Student: What is the target, and where does the binder sit on it?

Tutor: It is an Acinetobacter tape measure protein, possibly just one domain. The site is mostly helical, with hydrophobic side chains bordered by charged ones.

Student: The target sequence is FTHNATRTDQAQSAMDSLSKSMAKGKIDADAWISIVTGADNVIADMAKTTGKSEAEIRKLGAEGKASLSDLIKTLIATRDENEKLANNMENSVADGFT

The starting design, an 87-residue minibinder, is SSSSEEEDEEEEEEIEALFKRLSAPYIAALSKLNATLDKFEKIFEENGGDDDVEFEEDLVKEFAKNLMEYLAARRALFQLVEERNNQ

Modelled complex:
Amino acid sequence: FTHNATRTDQAQSAMDSLSKSMAKGKIDADAWISIVTGADNVIADMAKTTGKSEAEIRKLGAEGKASLSDLIKTLIATRDENEKLANNMENSVADGFT
Amino acid sequence: SSSSEEEDEEEEEEIEALFKRLSAPYIAALSKLNATLDKFEKIFEENGGDDDVEFEEDLVKEFAKNLMEYLAARRALFQLVEERNNQ
Repeated sequence: FTHNATRTDQAQSAMDSLSKSMAKGKIDADAWISIVTGADNVIADMAKTTGKSEAEIRKLGAEGKASLSDLIKTLIATRDENEKLANNMENSVADGFT
Repeated sequence: SSSSEEEDEEEEEEIEALFKRLSAPYIAALSKLNATLDKFEKIFEENGGDDDVEFEEDLVKEFAKNLMEYLAARRALFQLVEERNNQ
């Protein structure tokens, strides 16, 4: 067994899970875990965008029922905020960490 | 004295360089993800926002790739920010 390909295996597994979710319009539970681990605020952003509670969104994700379209619409709705966040991080370095 | 101040300045420069090195792939990955999201937005507009829209396989693969790259770059950058905040 080759452990040196673990990152490639995780990326391939996440892509395979997401592709499978496409056929159902849902985010598979394994893909969901990868997403919420990489971006904590995704759940809060989905709550704002969909009108569902964070608790409901967590439950749907754990059950493999989180909507792919809801995630995509959420990311569309938060594009400007995410770009502002990136700019603010770059500007924080320029300000000398005051 | 002077040696101590040089070490502090050199350390800050190394941290700034690391932050810029991690920020570049984060910003680039965000830009790629947003470009993919623009394609989805157009599809939703053309189909009235119907969730039953069949997405092209290549577009979903592009989304999955760009999303995973964005999340990885975001995790690396935010981990550095979190470590600095804990100091």

How should I read the outcomes?

Tutor: Every structure and effect on binding here is computed, with no experiment behind it. Substitutions are always in the binder, whose two helices face the target, and each trial is compared with the best design so far.

Student: What happens with Val60 to Met and Arg75 to Gln?

Tutor: Predicted affinity holds about level. Met60 keeps valine's contact with target Met22 and also reaches target Leu68, while position 75 only grazes the target either way. The extra reach brings no evident benefit, so the starting design stays.

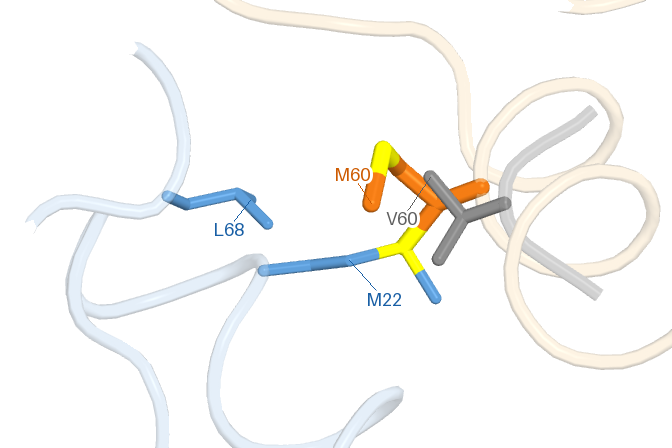
Val60 to Met beside target Met22 and Leu68, with the old side chain gray, the new one orange and target residues blue. These views use one predicted model apiece and draw its polar contacts as dashes; the discussion ignores those that don't recur across predictions.

Student: How about Asp38 to Phe, Glu41 to Phe, Phe55 to Ala and Val60 to Ala?

Tutor: Predicted affinity falls sharply. Both acids formed salt bridges with target Arg79, which phenylalanine cannot do. Ala60 scarcely reaches target Met22, and Ala55 has no stable contact. Lost charge pairing and lost packing may both contribute.

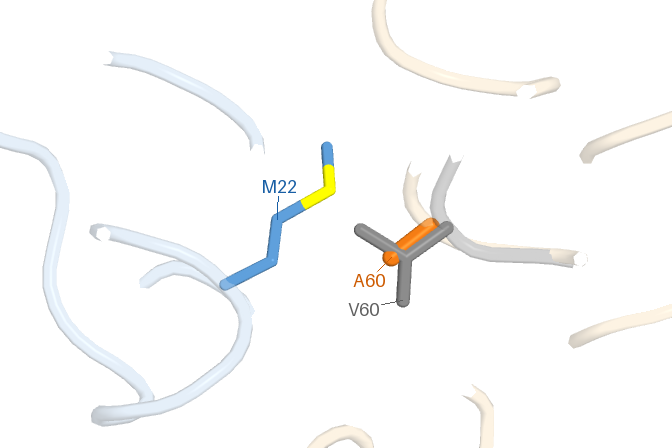
Val60 to Ala near target Met22.

Student: And Phe40 to Leu, Phe55 to Ala, Leu67 to Ile and Arg75 to Ser?

Tutor: There is little change in predicted affinity. Leu40 still rests on target Ile72, although Ile67 loses leucine's contact with target Ile35. Positions 55 and 75 were making only marginal contacts, which may explain why they can shrink.

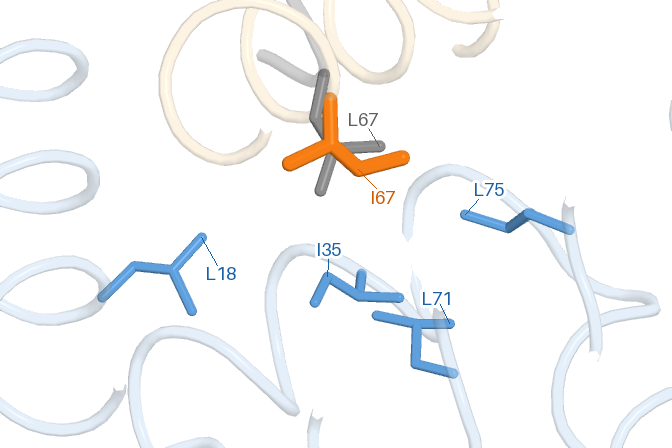
Leu67 to Ile among target Leu18, Ile35, Leu71 and Leu75.

Student: What about Glu16 to Gln, Tyr26 to Trp, Asn34 to Gln and Leu37 to Glu?

Tutor: Predicted affinity falls. Glu37 gains a salt bridge with target Arg79 but puts a charge against target Leu75 and Ile76, probably a poor exchange. Gln34 loses the hydrogen bond to target Glu83. Trp26 adds packing, and Gln16 shifts from target Phe97 to Val93.

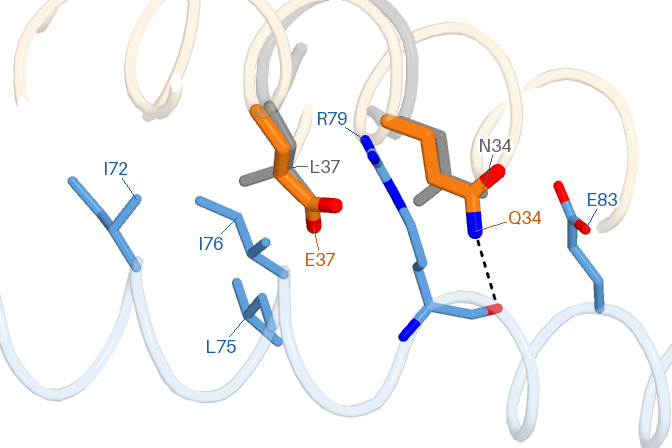
Leu37 to Glu and Asn34 to Gln by target Leu75, Ile76, Arg79 and Glu83.

Student: What comes of Phe19 to Ala with Phe40 to Gln?

Tutor: Predicted affinity rises, making this the best design so far. Ala19 keeps target Val93 and trades Met89 for Phe97, while Gln40 still lies against target Ile72. Binder Phe55 now packs on that isoleucine too, and binder Val81 on target Met89. Removing bulky rings may let the surfaces settle together, but neither substitution can be credited alone.

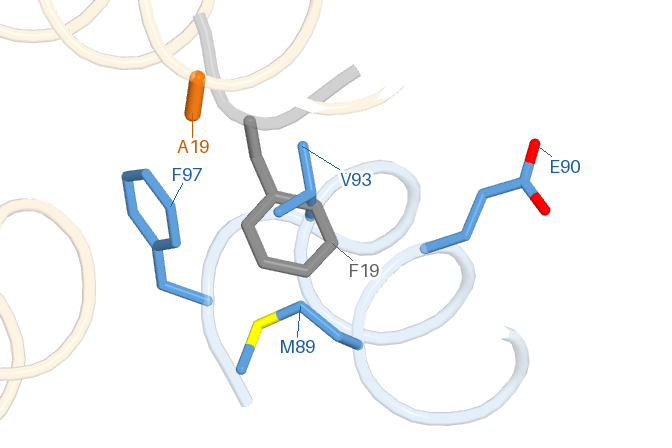
Phe19 to Ala near target Met89, Val93 and Phe97.

Student: From that design, what about Ala19 to Leu, Ser23 to Tyr, Leu67 to Val and Tyr70 to Glu?

Tutor: This set makes predicted affinity fall. Tyr23 adds hydrogen bonds to target Glu90 and the Ala86 backbone, but Leu19 loses target Phe97, Val67 hardly reaches target Ile35, and Glu70 has no lasting partner. The new bonds apparently cannot offset the losses.

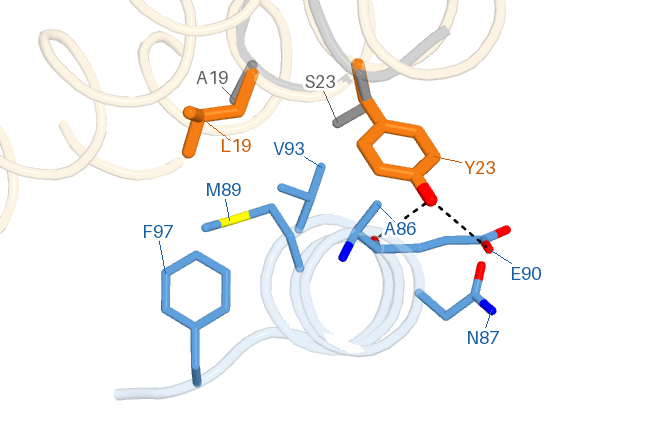
Ser23 to Tyr and Ala19 to Leu by target Ala86, Glu90, Val93 and Phe97.

Student: And Asp38 to Glu, Asp50 to Pro, Phe55 to Met and Phe78 to Leu?

Tutor: Again predicted affinity falls. Glu38 preserves the bridge to target Arg79, while Pro50 and Met55 add packing. However, Leu78 no longer reaches target Leu85, and binder Phe44 loses target Lys73 and Ile76. Poorer coverage by these two side chains is a plausible cause.

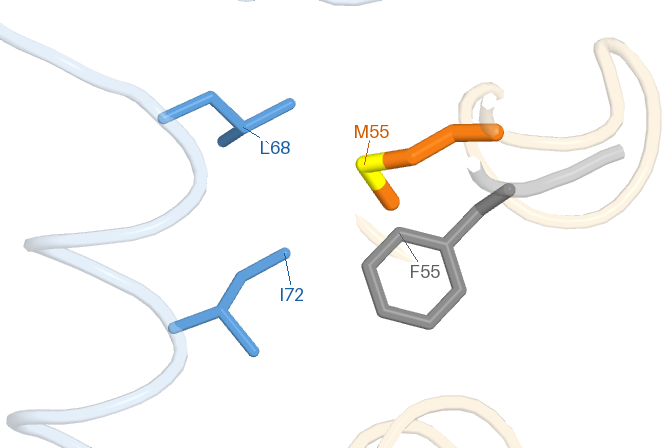
Phe55 to Met beside target Leu68 and Ile72.

Student: What do Glu41 to Lys, Phe44 to Tyr, Leu71 to Tyr and Val81 to Leu do?

Tutor: Predicted affinity stays about the same. Lys41 gives up the bridge to target Arg79, so that bridge seems dispensable here. Tyr44 packs less widely but hydrogen-bonds to target Ser69, Tyr71 reaches target Val42, and Leu81 loses target Phe97. Gains and losses may cancel.

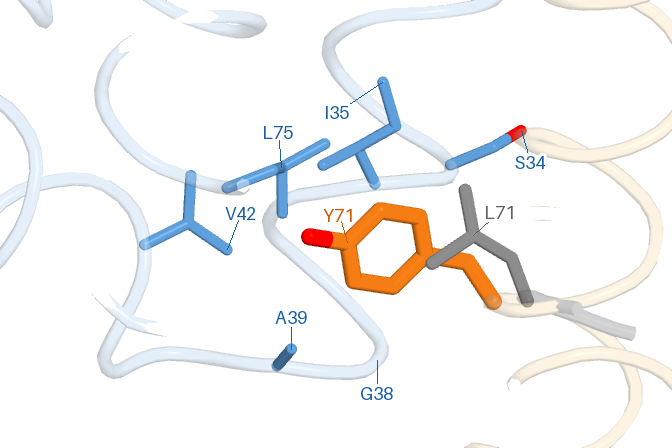
Leu71 to Tyr near target Ile35, Ala39 and Val42.

Student: What about Arg75 to Ala and Glu83 to Asp?

Tutor: They leave predicted affinity essentially unchanged. Binder position 75 only brushes the target around Gly38, and binder position 83 has no stable contact with either acid, so there seems little to lose.

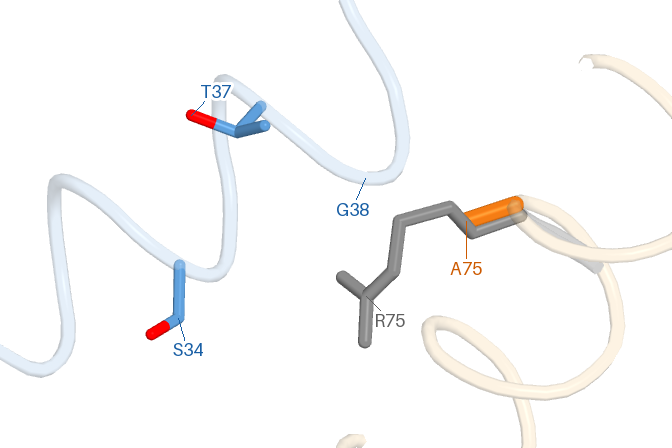
Arg75 to Ala near target Ser34, Thr37 and Gly38.

Student: How does Leu71 to Met with Phe78 to Pro fare?

Tutor: Predicted affinity falls. Met71 keeps leucine's partners, target Ile35, Gly38 and Ala39. Pro78 is the likelier cause: it gives up packing on target Leu85 and Met89, and proline, lacking a backbone amide hydrogen, may distort the second helix.

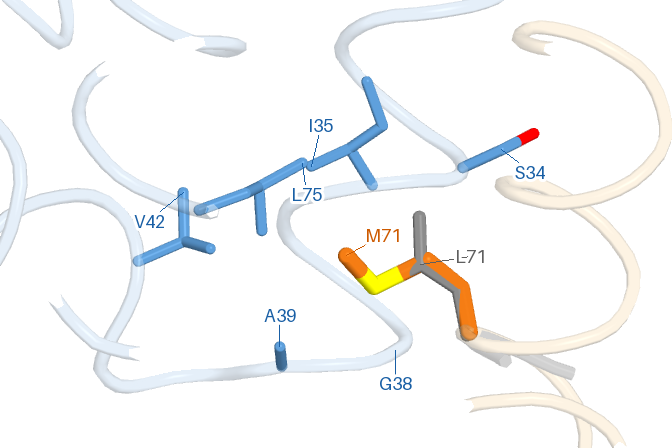
Leu71 to Met against target Ile35, Gly38 and Ala39.

Student: And Arg74 to Met with Asn85 to Phe?

Tutor: The pair brings a fall in predicted affinity. Met74 still touches target Ala39, but loses arginine's charge and its hydrogen bond to the target Gly38 backbone. Phe85 finds no stable contact to compensate.

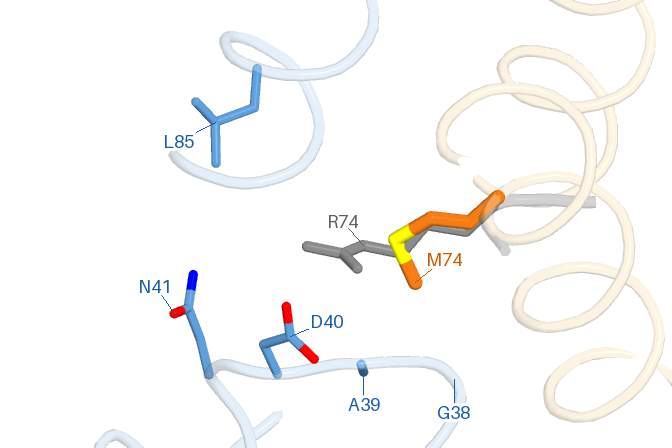
Arg74 to Met by target Gly38, Ala39 and Asp40.

Student: What follows from Ile27 to Pro and Leu37 to Gln?

Tutor: A large fall in predicted affinity. Pro27 all but leaves target Glu90 and may kink the first helix. Gln37 loses target Arg79 and sets a polar amide against target Leu75 and Ile76. Either substitution could be costly.

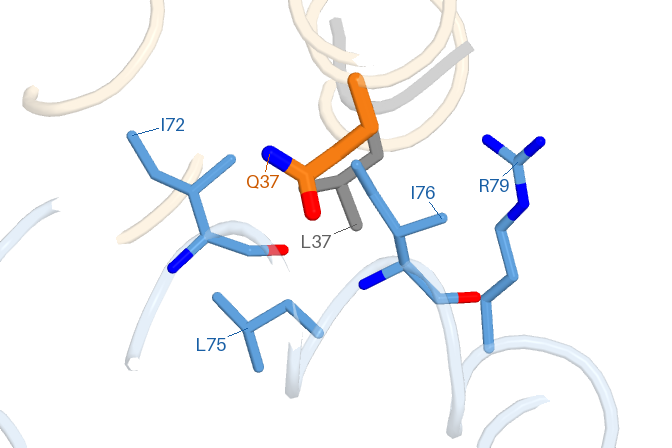
Leu37 to Gln near target Leu75, Ile76 and Arg79.

Student: What about Ile27 to Leu, Asn34 to Arg, Phe63 to Thr and Arg74 to Glu?

Tutor: Predicted affinity falls steeply, and the binder has no reliable placement, so only the old contacts offer clues. Phe63 filled a hydrophobic patch of target Met22, Leu68, Leu71, Ile72 and Leu75, which threonine seems too small to cover. Arg34 might repel target Arg79, and Glu74 target Asp40.

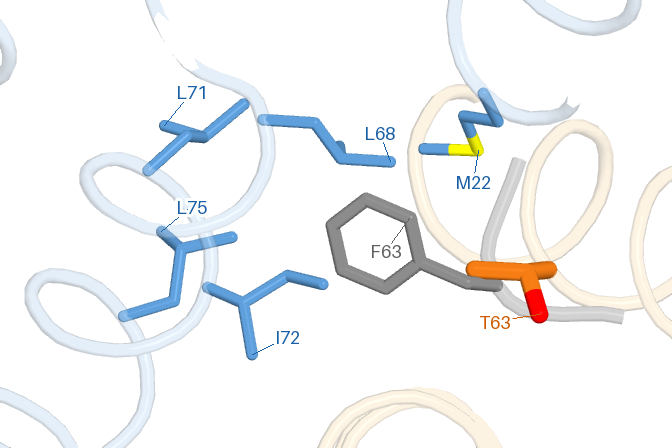
Phe63 to Thr with target Met22, Leu68, Leu71, Ile72 and Leu75.

Student: And Arg74 to Ala with Asn85 to His?

Tutor: Predicted affinity falls. Ala74 loses both the hydrogen bond to target Gly38 and the packing on Ala39, while His85 makes no lasting contact. This resembles the methionine result, though both trials also change position 85.

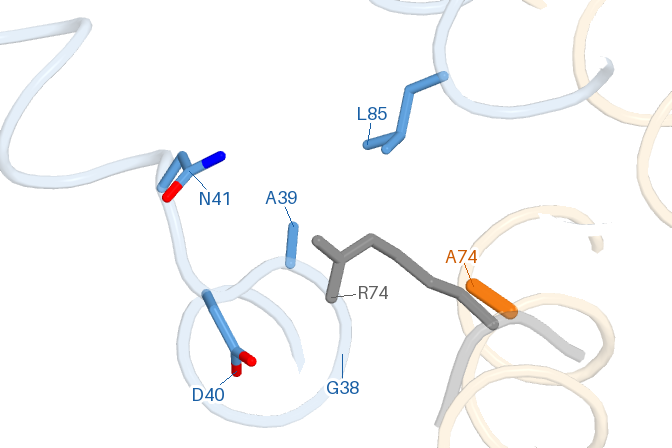
Arg74 to Ala by target Gly38, Ala39 and Asp40.

Student: What happens with Lys20 to Arg, Leu37 to Phe, Glu41 to Phe and Phe55 to Arg?

Tutor: Predicted affinity falls a long way, with no trustworthy bound arrangement. Leu37 and Glu41 both lay against target Ile76 and Arg79, where two rings might be crowded. Arg55 also replaces a hydrophobic partner of target Ile72. These explanations remain guesses.

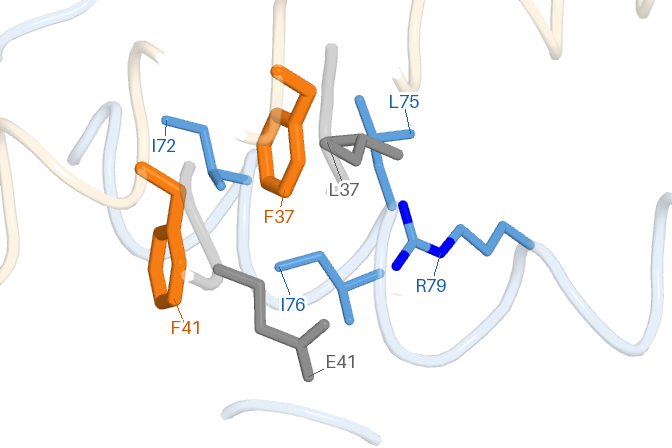
Leu37 to Phe and Glu41 to Phe with target Leu75, Ile76 and Arg79.

Student: How about Glu16 to Leu, Ile27 to Val, Val60 to Leu and Arg74 to Lys?

Tutor: Predicted affinity rises, and this becomes the best design so far. Leu16 packs on target Gly96 as well as Phe97, plausibly suiting that ring better than an acid does. Val27 and Leu60 keep target Glu90 and Met22, respectively. Lys74 loses the backbone hydrogen bond but stays positive, just brushing target Asp40, so charge may matter more than that bond. Binder Arg75 gains a hydrogen bond to the target Ser34 backbone. The credit cannot be divided.

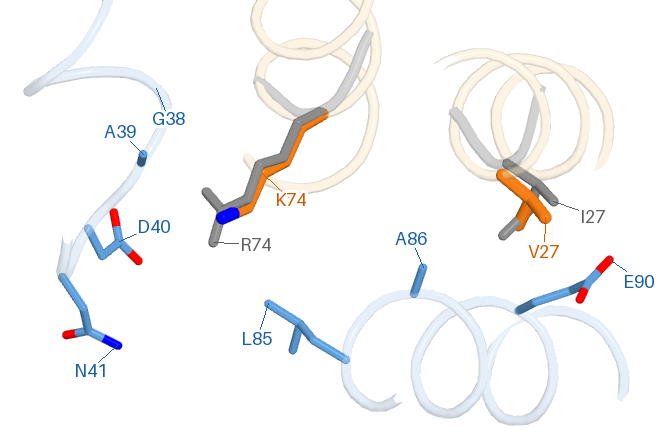
Arg74 to Lys and Ile27 to Val with target Gly38, Asp40, Leu85 and Glu90.

Student: Building on that, what about Leu16 to Ser, Leu30 to Ile, Leu37 to Glu and Leu67 to Val?

Tutor: The fall in predicted affinity is large, and the binder's position becomes uncertain. These leucines touched the target at Phe97, Asn82, Leu75 and Ile35, respectively, so the substitutions may loosen packing across the whole site.

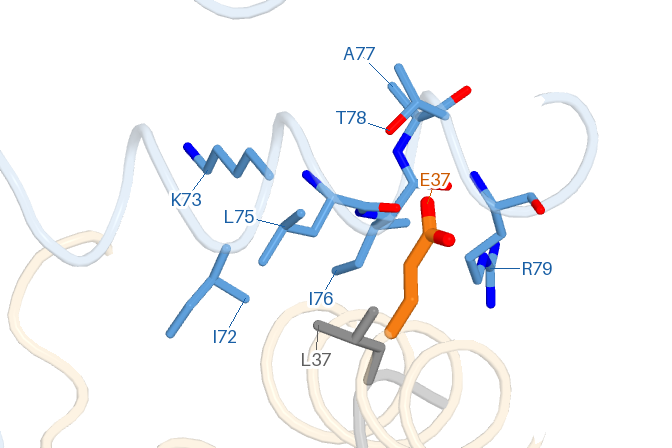
Leu37 to Glu near target Leu75, Ile76 and Arg79, with the variant laid onto the earlier design's pose.

Student: And Ala19 to Gly, Phe44 to Val, Asp51 to Thr and Leu77 to Tyr?

Tutor: Predicted affinity falls heavily. Gly19 loses target Val93, Val44 loses target Ile72, Lys73 and Ile76, and Thr51 cannot form a salt bridge with that lysine. Tyr77 keeps target Met89, but binder Leu16 loses its contacts. Both ends of the first helix appear to loosen.

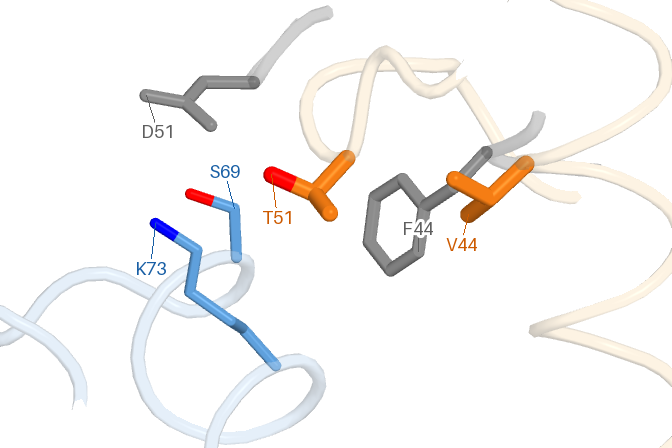
Asp51 to Thr and Phe44 to Val near target Ser69 and Lys73, with the old binder laid onto the new pose.

Student: What about Ala19 to Leu, Tyr26 to Trp, Gln40 to Met and Arg84 to Tyr?

Tutor: Predicted affinity falls markedly. Leu19 and Met40 keep their partners, and Tyr84 loses target Phe97. Trp26 reaches target Leu85 while binder Phe78 loses it, hinting at competition for space. The contacts do not fully explain so large a fall.

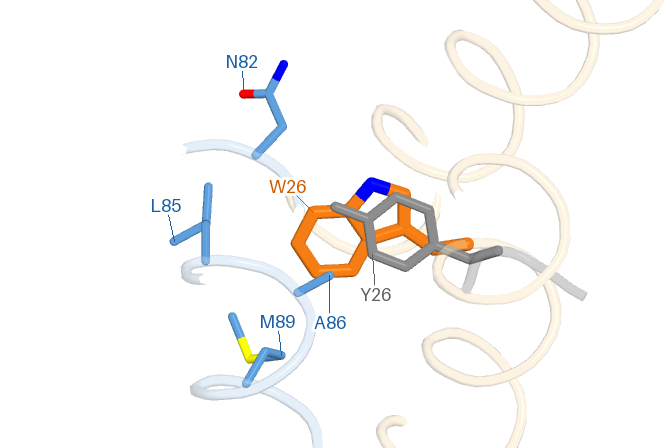
Tyr26 to Trp beside target Leu85, Ala86 and Met89.

Student: Which design is best overall?

Tutor: The one carrying Phe19 to Ala, Phe40 to Gln, Glu16 to Leu, Ile27 to Val, Val60 to Leu and Arg74 to Lys. Its predicted affinity is far above the starting design's, and its interface is modelled with confidence.

Its sequence is SSSSEEEDEEEEEEILALAKRLSAPYVAALSKLNATLDKQEKIFEENGGDDDVEFEEDLLKEFAKNLMEYLAAKRALFQLVEERNNQ

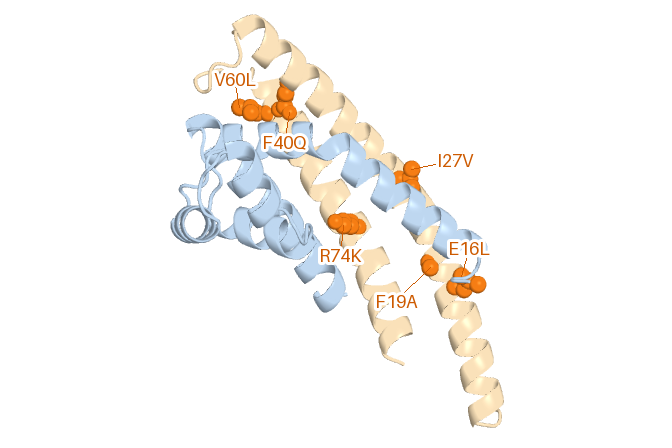
The final complex, with the target pale blue, the binder pale orange and side chains that differ from the start as orange spheres.

Student: What does this target want from a binder?

Tutor: The predictions favor broad hydrophobic coverage, though substitutions came in groups, so individual preferences are inferences. That means binder Leu37 against target Leu75 and Ile76, Phe63 in the patch around target Leu68, an aromatic residue at 44 by target Ile72, and Phe78 on target Leu85 and Met89. Leucine suits binder positions 16, 60, 67 and 71, while alanine at 19 appears to fit target Val93 better than larger residues or glycine.

Among polar residues, they favor an acid at binder 38 for target Arg79, Asp51 for target Lys73, Asn34 for target Glu83, and a positive charge at binder 74. Gln40 is accommodated, and binder 75 is permissive. They disfavor proline within the helices, polar residues at 37, phenylalanine at 41 and tryptophan at 26.